Researcher: What surface does the binder cover?

Modeller: The target is the YlbF family regulator from Clostridiaceae, possibly one domain of it. The modelled site is mostly helical: oily side chains such as phenylalanine, methionine, valine and leucine lie among acidic ones. The structures and the binding outcomes discussed here are all computed, not measured.

Researcher: These are the sequences, with each antibody chain numbered straight through from its first residue.

Target: MIKVHEKAQELADAMKDNETVVAYREAVKKLEQDEQKKQMVKDFRDLQFAAYNDKMTKGDVSDETRKQMEDLVSVIALNTEVSAYLETEQNFTILFNDIMKVINEAIGVDIIG
Starting binder: VH: EVQLQESGPGLVKPGGSLSLSCAASGFLLEQYSLSWVRQTPERGLEWVAYIFSLIGLEYAPSTVKGRFTVSRDNAKNTLYLQMNSLTSEDTAVYYCAASRFTDGNAFLYWGQGTLVTVSS VL: DIQMTQSPASLSASVGDRVTITCRASENINDYLAWYQQKPGKSPKLLVYNADKLEEGVPSRFSGSGSGTDFSLTISSLQPEDFATYYCQHTFMIRFTFGSGTKLEIK

Folding the sequences together gives this model.
Amino acid sequence: MIKVHEKAQELADAMKDNETVVAYREAVKKLEQDEQKKQMVKDFRDLQFAAYNDKMTKGDVSDETRKQMEDLVSVIALNTEVSAYLETEQNFTILFNDIMKVINEAIGVDIIG
Amino acid sequence: EVQLQESGPGLVKPGGSLSLSCAASGFLLEQYSLSWVRQTPERGLEWVAYIFSLIGLEYAPSTVKGRFTVSRDNAKNTLYLQMNSLTSEDTAVYYCAASRFTDGNAFLYWGQGTLVTVSS
Amino acid sequence: DIQMTQSPASLSASVGDRVTITCRASENINDYLAWYQQKPGKSPKLLVYNADKLEEGVPSRFSGSGSGTDFSLTISSLQPEDFATYYCQHTFMIRFTFGSGTKLEIK
Repeated sequence: MIKVHEKAQELADAMKDNETVVAYREAVKKLEQDEQKKQMVKDFRDLQFAAYNDKMTKGDVSDETRKQMEDLVSVIALNTEVSAYLETEQNFTILFNDIMKVINEAIGVDIIG
Repeated sequence: EVQLQESGPGLVKPGGSLSLSCAASGFLLEQYSLSWVRQTPERGLEWVAYIFSLIGLEYAPSTVKGRFTVSRDNAKNTLYLQMNSLTSEDTAVYYCAASRFTDGNAFLYWGQGTLVTVSS
Repeated sequence: DIQMTQSPASLSASVGDRVTITCRASENINDYLAWYQQKPGKSPKLLVYNADKLEEGVPSRFSGSGSGTDFSLTISSLQPEDFATYYCQHTFMIRFTFGSGTKLEIK
């Protein structure tokens, strides 16, 4: 129990200074100061859910949802802090999933993914 | 180190179909938005397919919409282009390319290009 | 769609010359403009992104400028390896469009 905890802390320390994690943390700090920019991220997330739901219920993403997303991407492109947040968050998620994959393979159980 | 490599050249008759692949090495495709771009003497460089990385939605211009389908397989680190109902106007060199927001959505990595010829 | 008007279509110059190529967008694209170099038989290579940001490994004799609708690429002292075709591209929205190219030839 203590040994596993010590290794988890060593992993956390390595992640803390990783360039992907640093970029994401800085983007979060810039974003959390601005309620309008946080709303843009939420609107983007809502539209992502709409696209997923279209695909699950209609077999494909509707033309209306595709157009709305195209329009929102244009607005996001004008806001470097929002676009940096979305991109760095995606890169962080990829890193985190890769780490979890390593753990899952090593312990021989596919519970997490 | 960093490389995008398209599948080899193709010769197809009008009305036919062809599938292109683009394998990435040295980086993860899922971290990038992905494009297919073609080049012809008449049109120069023309975007023909795009996958927006953040949601995996595909887009295409009206010239190829409904005929070209782009997809990716993150596990294989490979991008695909399915081309249907081909005409002689689809004859071109096809490139795959990768972009991201931190590079201003510019196409940072390009494949070497593969020639698709549509001829009787 | 945003149209990209590139000029000149071709340009002859000597080694050592200063060369400027222009690109105009039909709508305001802020600074979302990229420049590419393409040599015969090769794929395009990114030179400049966000109008004025030089890509890593690109020689400092290349520079981009402009914002809004009017952009330029300058080569301050032309070298033999710079003879190529140059393309601009807006990166402002998904429906990407390219300029028609500027072919730079040896005089």

Researcher: The start is the first baseline. Take aspartate in place of heavy-chain Glu30, in CDR-H1. Is that variant predicted to be a weaker binder of the target?

Modeller: The baseline has no trustworthy modelled placement, so Glu30 has no contacts to report. Yes, a weaker binder is predicted. The variant has no reliable placement either, so contacts can't explain it; aspartate keeps the charge but is shorter, which may matter. The baseline stays.

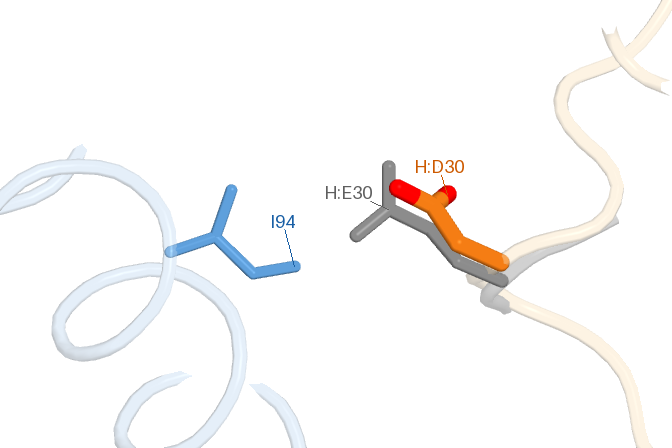
Heavy-chain aspartate (orange) in place of Glu30 (gray), near target Ile94 (blue), with the old binder laid onto the new pose. The close-ups each come from a single predicted structure, whose polar contacts are dashed; the text counts only contacts that most of the models share.

Researcher: Next, proline in place of heavy-chain Tyr59, in CDR-H2, again with no dependable contacts beforehand. Can this variant out-bind the baseline in the predictions?

Modeller: No, it is predicted to fall short. There is still no reliable placement to compare. Proline gives up the aromatic ring and the hydroxyl and stiffens the backbone, any of which could hurt. The baseline is unchanged.

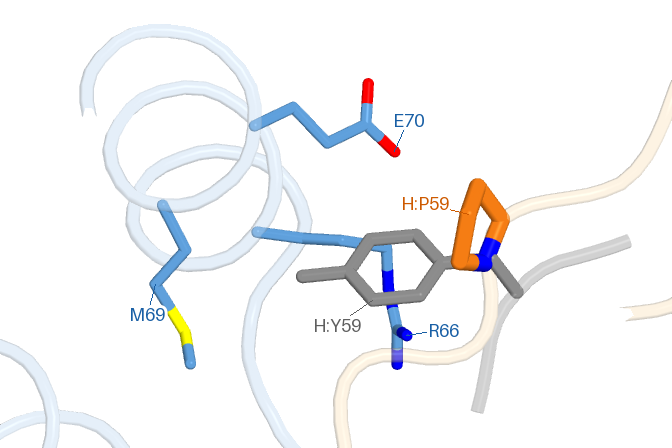
Heavy-chain proline in place of Tyr59, with target Arg66, Met69 and Glu70.

Researcher: Now serine in place of heavy-chain Thr102, in CDR-H3. Thr102 has no dependable contacts either. Does the substitution reduce predicted affinity?

Modeller: No, predicted affinity increases, and by a large margin. The model now settles on a confident pose, in which Ser102 hydrogen-bonds to target Glu87 through its backbone and makes a further hydrogen bond to the same residue. Serine keeps the hydroxyl with less bulk, which may help it fit. This variant becomes the baseline.

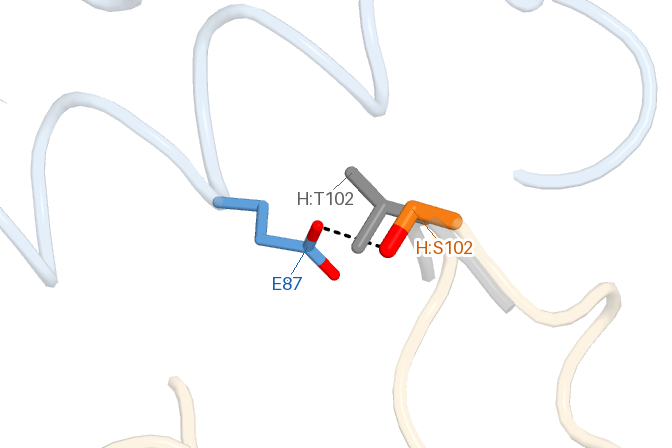
Heavy-chain serine in place of Thr102, with target Glu87.

Researcher: With a pose to work from, consider three heavy-chain substitutions together: asparagine in place of Gln31, isoleucine in place of Phe52 and phenylalanine in place of Leu57. Gln31 lies against target Asn91, Phe52 against Phe44, Met69 and Val73, and Leu57 against Val61. Does the variant lose or gain predicted affinity?

Modeller: It loses a great deal of predicted affinity, and the confident pose goes too. Isoleucine gives up an aromatic ring in an oily spot, but the three changes came together, so none can be blamed. The baseline stays.

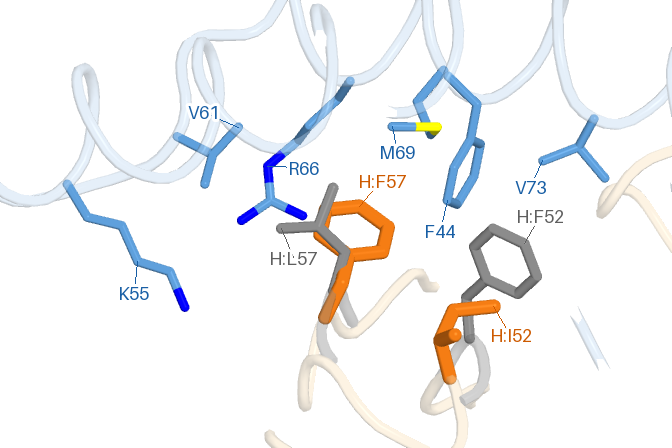
Heavy-chain phenylalanine in place of Leu57 and isoleucine in place of Phe52, laid onto the earlier pose, with target Phe44, Lys55, Val61, Arg66, Met69 and Val73.

Researcher: Try position 31 alone, then: leucine in place of heavy-chain Gln31, which neighbors target Asn91. Does that give better predicted affinity than the baseline has?

Modeller: No, much poorer affinity is predicted, and no reliable placement survives. Leucine is about as large as glutamine but can't offer polar Asn91 a polar partner, a plausible reason. The baseline holds.

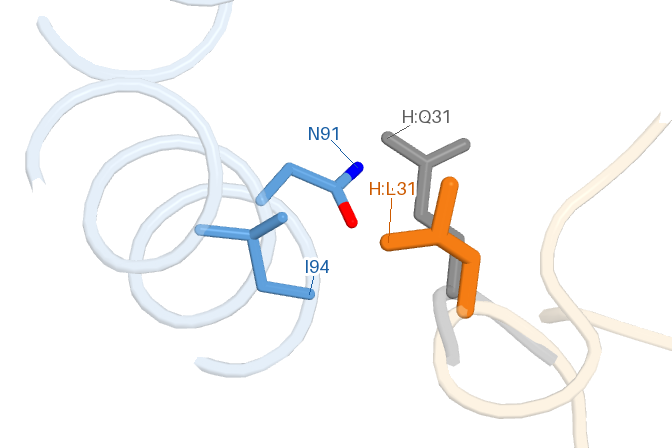
Heavy-chain leucine in place of Gln31, with target Asn91 and Ile94.

Researcher: In CDR-H2, serine in place of heavy-chain Leu54. The leucine rests on target Phe44, Leu86 and Gln90, and its backbone hydrogen-bonds to Gln48. What's the predicted binding verdict?

Modeller: Unfavorable: much weaker predicted binding, with the pose lost. Serine is small and polar, so it probably can't fill the oily space beside Phe44 and Leu86. The baseline remains.

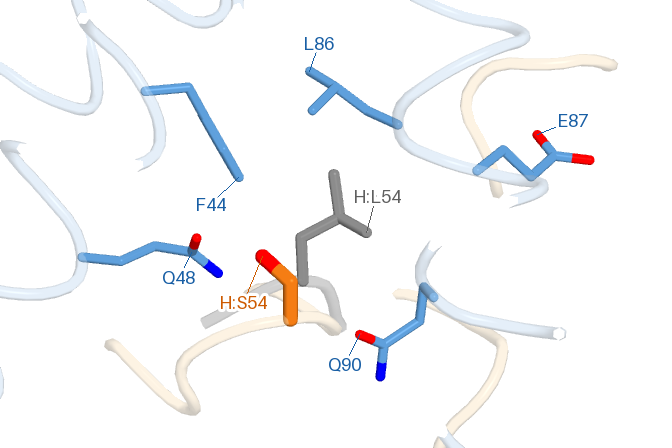
Heavy-chain serine in place of Leu54, with target Phe44, Gln48, Leu86, Glu87 and Gln90.

Researcher: Now phenylalanine in place of heavy-chain Leu57 by itself, where the leucine meets target Val61. Is this a weaker binder by prediction?

Modeller: Yes, far weaker by prediction, again without a confident pose. So this substitution is damaging even alone. Both side chains are oily, which makes the ring's extra size the likelier problem. The baseline is kept.

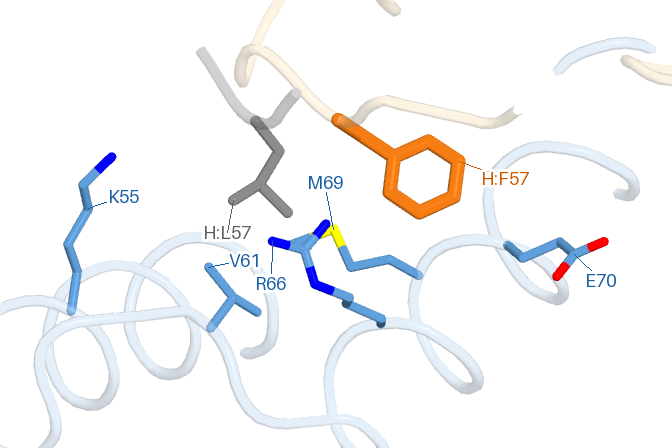
Heavy-chain phenylalanine in place of Leu57, with target Lys55, Val61, Arg66, Met69 and Glu70.

Researcher: Back in CDR-H3, leucine in place of heavy-chain Arg100, which lies along target Glu87. Can that variant out-bind the baseline, as predicted?

Modeller: No, it falls far short in the predictions and has no dependable pose. Leucine removes a positive charge that sits beside an acidic residue, which probably costs some attraction. The baseline stands.

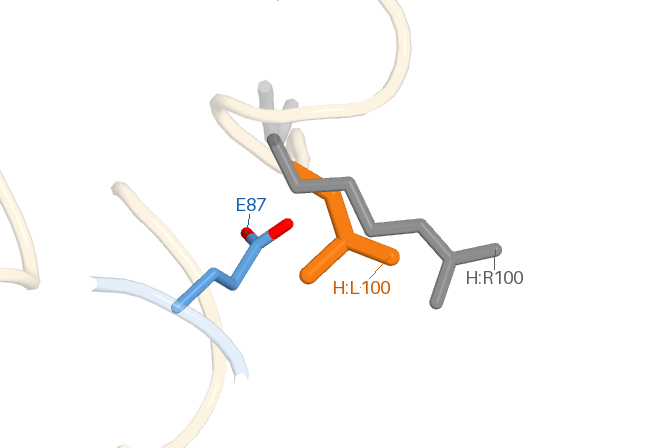
Heavy-chain leucine in place of Arg100, with target Glu87.

Researcher: And tyrosine in place of heavy-chain Phe101? The phenylalanine touches target Ala77, Ser83 and Glu87, and its backbone hydrogen-bonds to Glu87. Does the substitution reduce predicted affinity?

Modeller: Yes, predicted affinity drops sharply, and the pose goes with it. Tyrosine keeps the ring but adds a hydroxyl, and that extra polar group may not be accommodated. The baseline is unchanged.

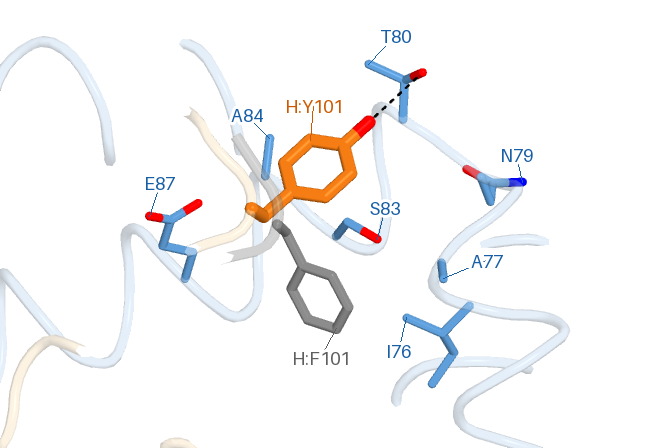
Heavy-chain tyrosine in place of Phe101, with target Ile76, Ala77, Asn79, Thr80, Ser83, Ala84 and Glu87.

Researcher: Another heavy-chain triple: asparagine in place of Leu54, glycine in place of Ser102 and serine in place of Asn105. Leu54 and Ser102 make the contacts already described, while Asn105 only grazes target Ala77. Is predicted affinity lost or gained?

Modeller: Lost, heavily, and no confident pose remains. Asparagine puts a polar group where Leu54 meets oily residues, and glycine has no hydroxyl, but the shares can't be separated. The baseline stays.

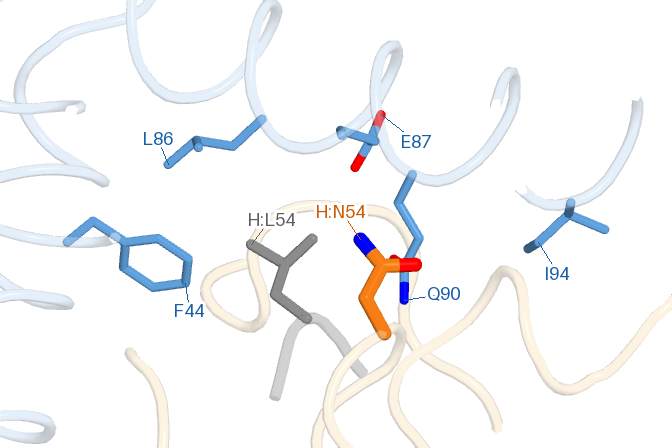
Heavy-chain asparagine in place of Leu54, laid onto the earlier pose, with target Phe44, Leu86, Glu87, Gln90 and Ile94.

Researcher: Turning to the light chain, leucine in place of Tyr32, in CDR-L1. The tyrosine's side chain hydrogen-bonds to the backbone of target Ala77 and also packs against Ala77 and Leu78. Does the variant have better predicted affinity than the baseline?

Modeller: Yes, plainly better affinity is predicted. Leu32 gives up the hydrogen bond and rests on target Ser74 and Leu78; heavy-chain Gln31 also reaches target Ile94. An oily side chain suits Leu78, which may outweigh the lost bond. This variant is the new baseline.

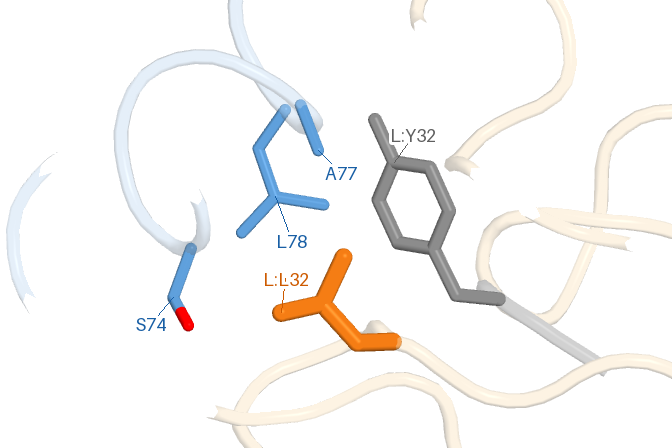
Light-chain leucine in place of Tyr32, with target Ser74, Ala77 and Leu78.

Researcher: From there, phenylalanine in place of light-chain Ile94, in CDR-L3, which sits on target Glu70 and Val73. What's the predicted verdict?

Modeller: Indifferent: no real change in predicted binding. Phe94 covers the same two residues, so one oily side chain seems to serve about as well as the other. The baseline keeps Ile94.

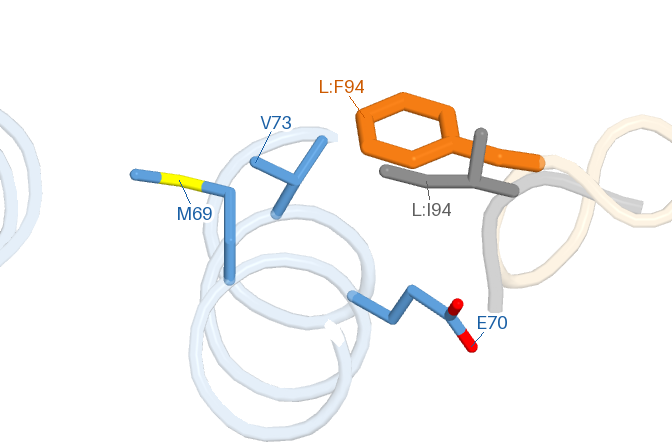
Light-chain phenylalanine in place of Ile94, with target Met69, Glu70 and Val73.

Researcher: Leucine in place of heavy-chain Phe101, then. In this baseline the phenylalanine touches target Val73, Ile76, Ala77, Ser83, Leu86 and Glu87, besides its backbone hydrogen bond to Glu87. Is the variant predicted to be weaker?

Modeller: Not weaker, just about equivalent by prediction. Leu101 keeps Ile76, Ser83, Leu86 and the backbone bond. It touches fewer residues, yet stays oily, which may be what counts here. The baseline keeps Phe101.

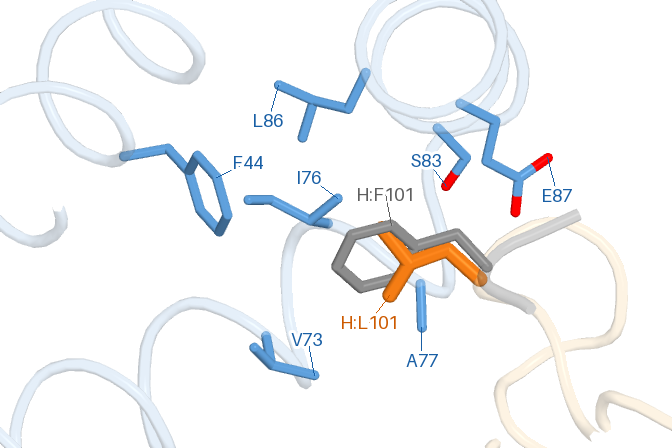
Heavy-chain leucine in place of Phe101, with target Phe44, Val73, Ile76, Ala77, Ser83, Leu86 and Glu87.

Researcher: Isoleucine in place of heavy-chain Gly104, also in CDR-H3, where the glycine just brushes target Ala77. Can it out-bind the baseline in the predictions?

Modeller: No, it falls far short by prediction, and the confident pose disappears. Glycine has no side chain, so a branched, bulky one may not fit. The baseline holds.

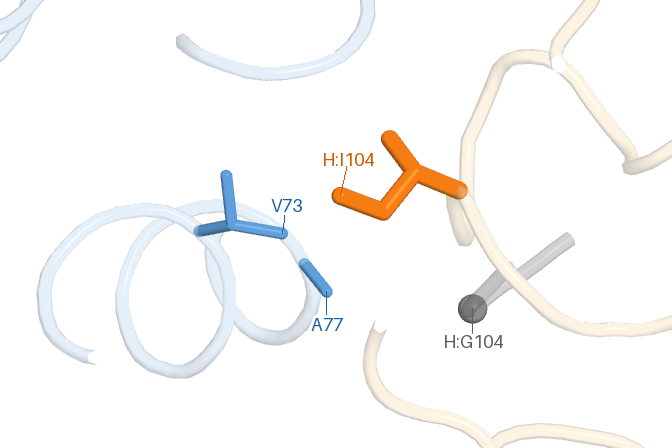
Heavy-chain isoleucine in place of Gly104, laid onto the earlier pose, with target Val73 and Ala77.

Researcher: Now combine leucine in place of heavy-chain Phe101 with two light-chain substitutions: arginine in place of Met93 and phenylalanine in place of Ile94. Met93 packs on target Glu70 and Asp71, and its backbone hydrogen-bonds to Ser74. Does the combination reduce predicted affinity?

Modeller: No, predicted affinity plainly increases. Arg93 forms a salt bridge with Asp71, still packs on Glu70 and keeps the backbone bond. Phe94 adds Met69 to its contacts, Leu101 rests on Ser83, Leu86 and Glu87, and heavy-chain Gln31 loses target Ile94. The new charge pairing is a likely contributor, since the other two substitutions were neutral singly, but arginine was never tried alone. This variant becomes the baseline.

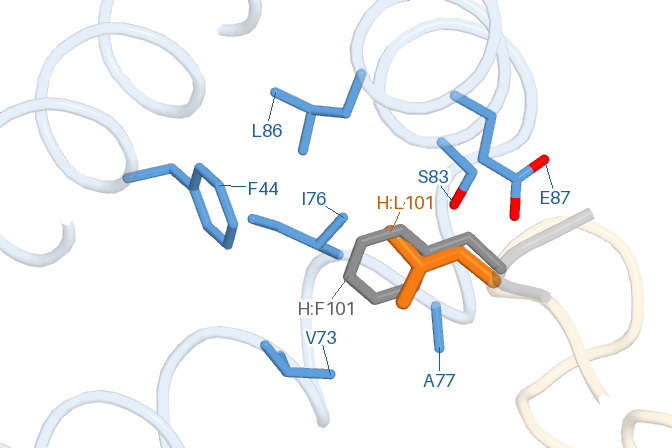
Heavy-chain leucine in place of Phe101 in the combined variant, with target Phe44, Val73, Ile76, Ala77, Ser83, Leu86 and Glu87.

Researcher: Which design finishes as the overall best?

Modeller: That last combination, predicted to bind far better than the start, with a confident modelled interface.

Final binder: VH: EVQLQESGPGLVKPGGSLSLSCAASGFLLEQYSLSWVRQTPERGLEWVAYIFSLIGLEYAPSTVKGRFTVSRDNAKNTLYLQMNSLTSEDTAVYYCAASRLSDGNAFLYWGQGTLVTVSS VL: DIQMTQSPASLSASVGDRVTITCRASENINDLLAWYQQKPGKSPKLLVYNADKLEEGVPSRFSGSGSGTDFSLTISSLQPEDFATYYCQHTFRFRFTFGSGTKLEIK

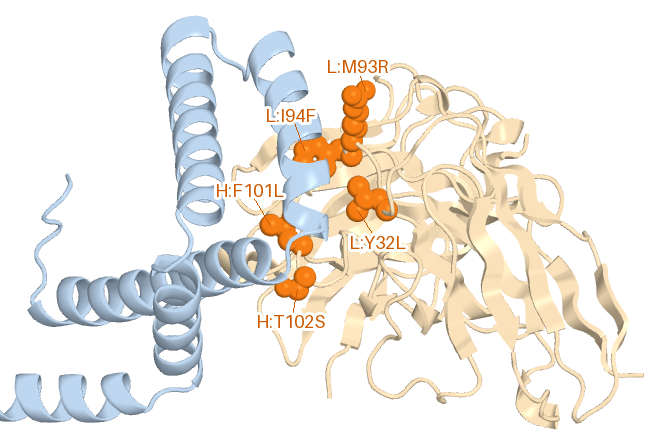
The whole final complex, target pale blue and binder pale orange, with the side chains that differ from the start as orange spheres.

Researcher: So what does this target want from a binder?

Modeller: In CDR-H2, the predictions favor oily side chains of the right size. Leu54 belongs beside target Phe44, where serine fails, and Leu57 sits by Val61, Arg66 and Met69, where phenylalanine fails. Phe52 and Ile55 cover Phe44 and Met69, though Phe52 was only changed in company and Ile55 never. Tyr59 is better kept than turned into proline: its side chain hydrogen-bonds to the backbone of Arg66.

In CDR-H1, they favor Gln31 over leucine beside Asn91, and Glu30 over aspartate. In CDR-H3, they favor a positive Arg100 by Glu87, an oily phenylalanine or leucine at 101 but not tyrosine, serine rather than threonine at 102, and glycine rather than isoleucine at 104.

On the light chain, they favor leucine over tyrosine at 32, near Leu78, and accept isoleucine or phenylalanine at 94. Arg95 pairs with Glu70 and Arg93 with Asp71, so positive charge seems to suit this acidic edge, though the benefit at 93 is unproven in isolation. Above all, avoid polar replacements in the oily pocket around Phe44 and added bulk where the fit is already close.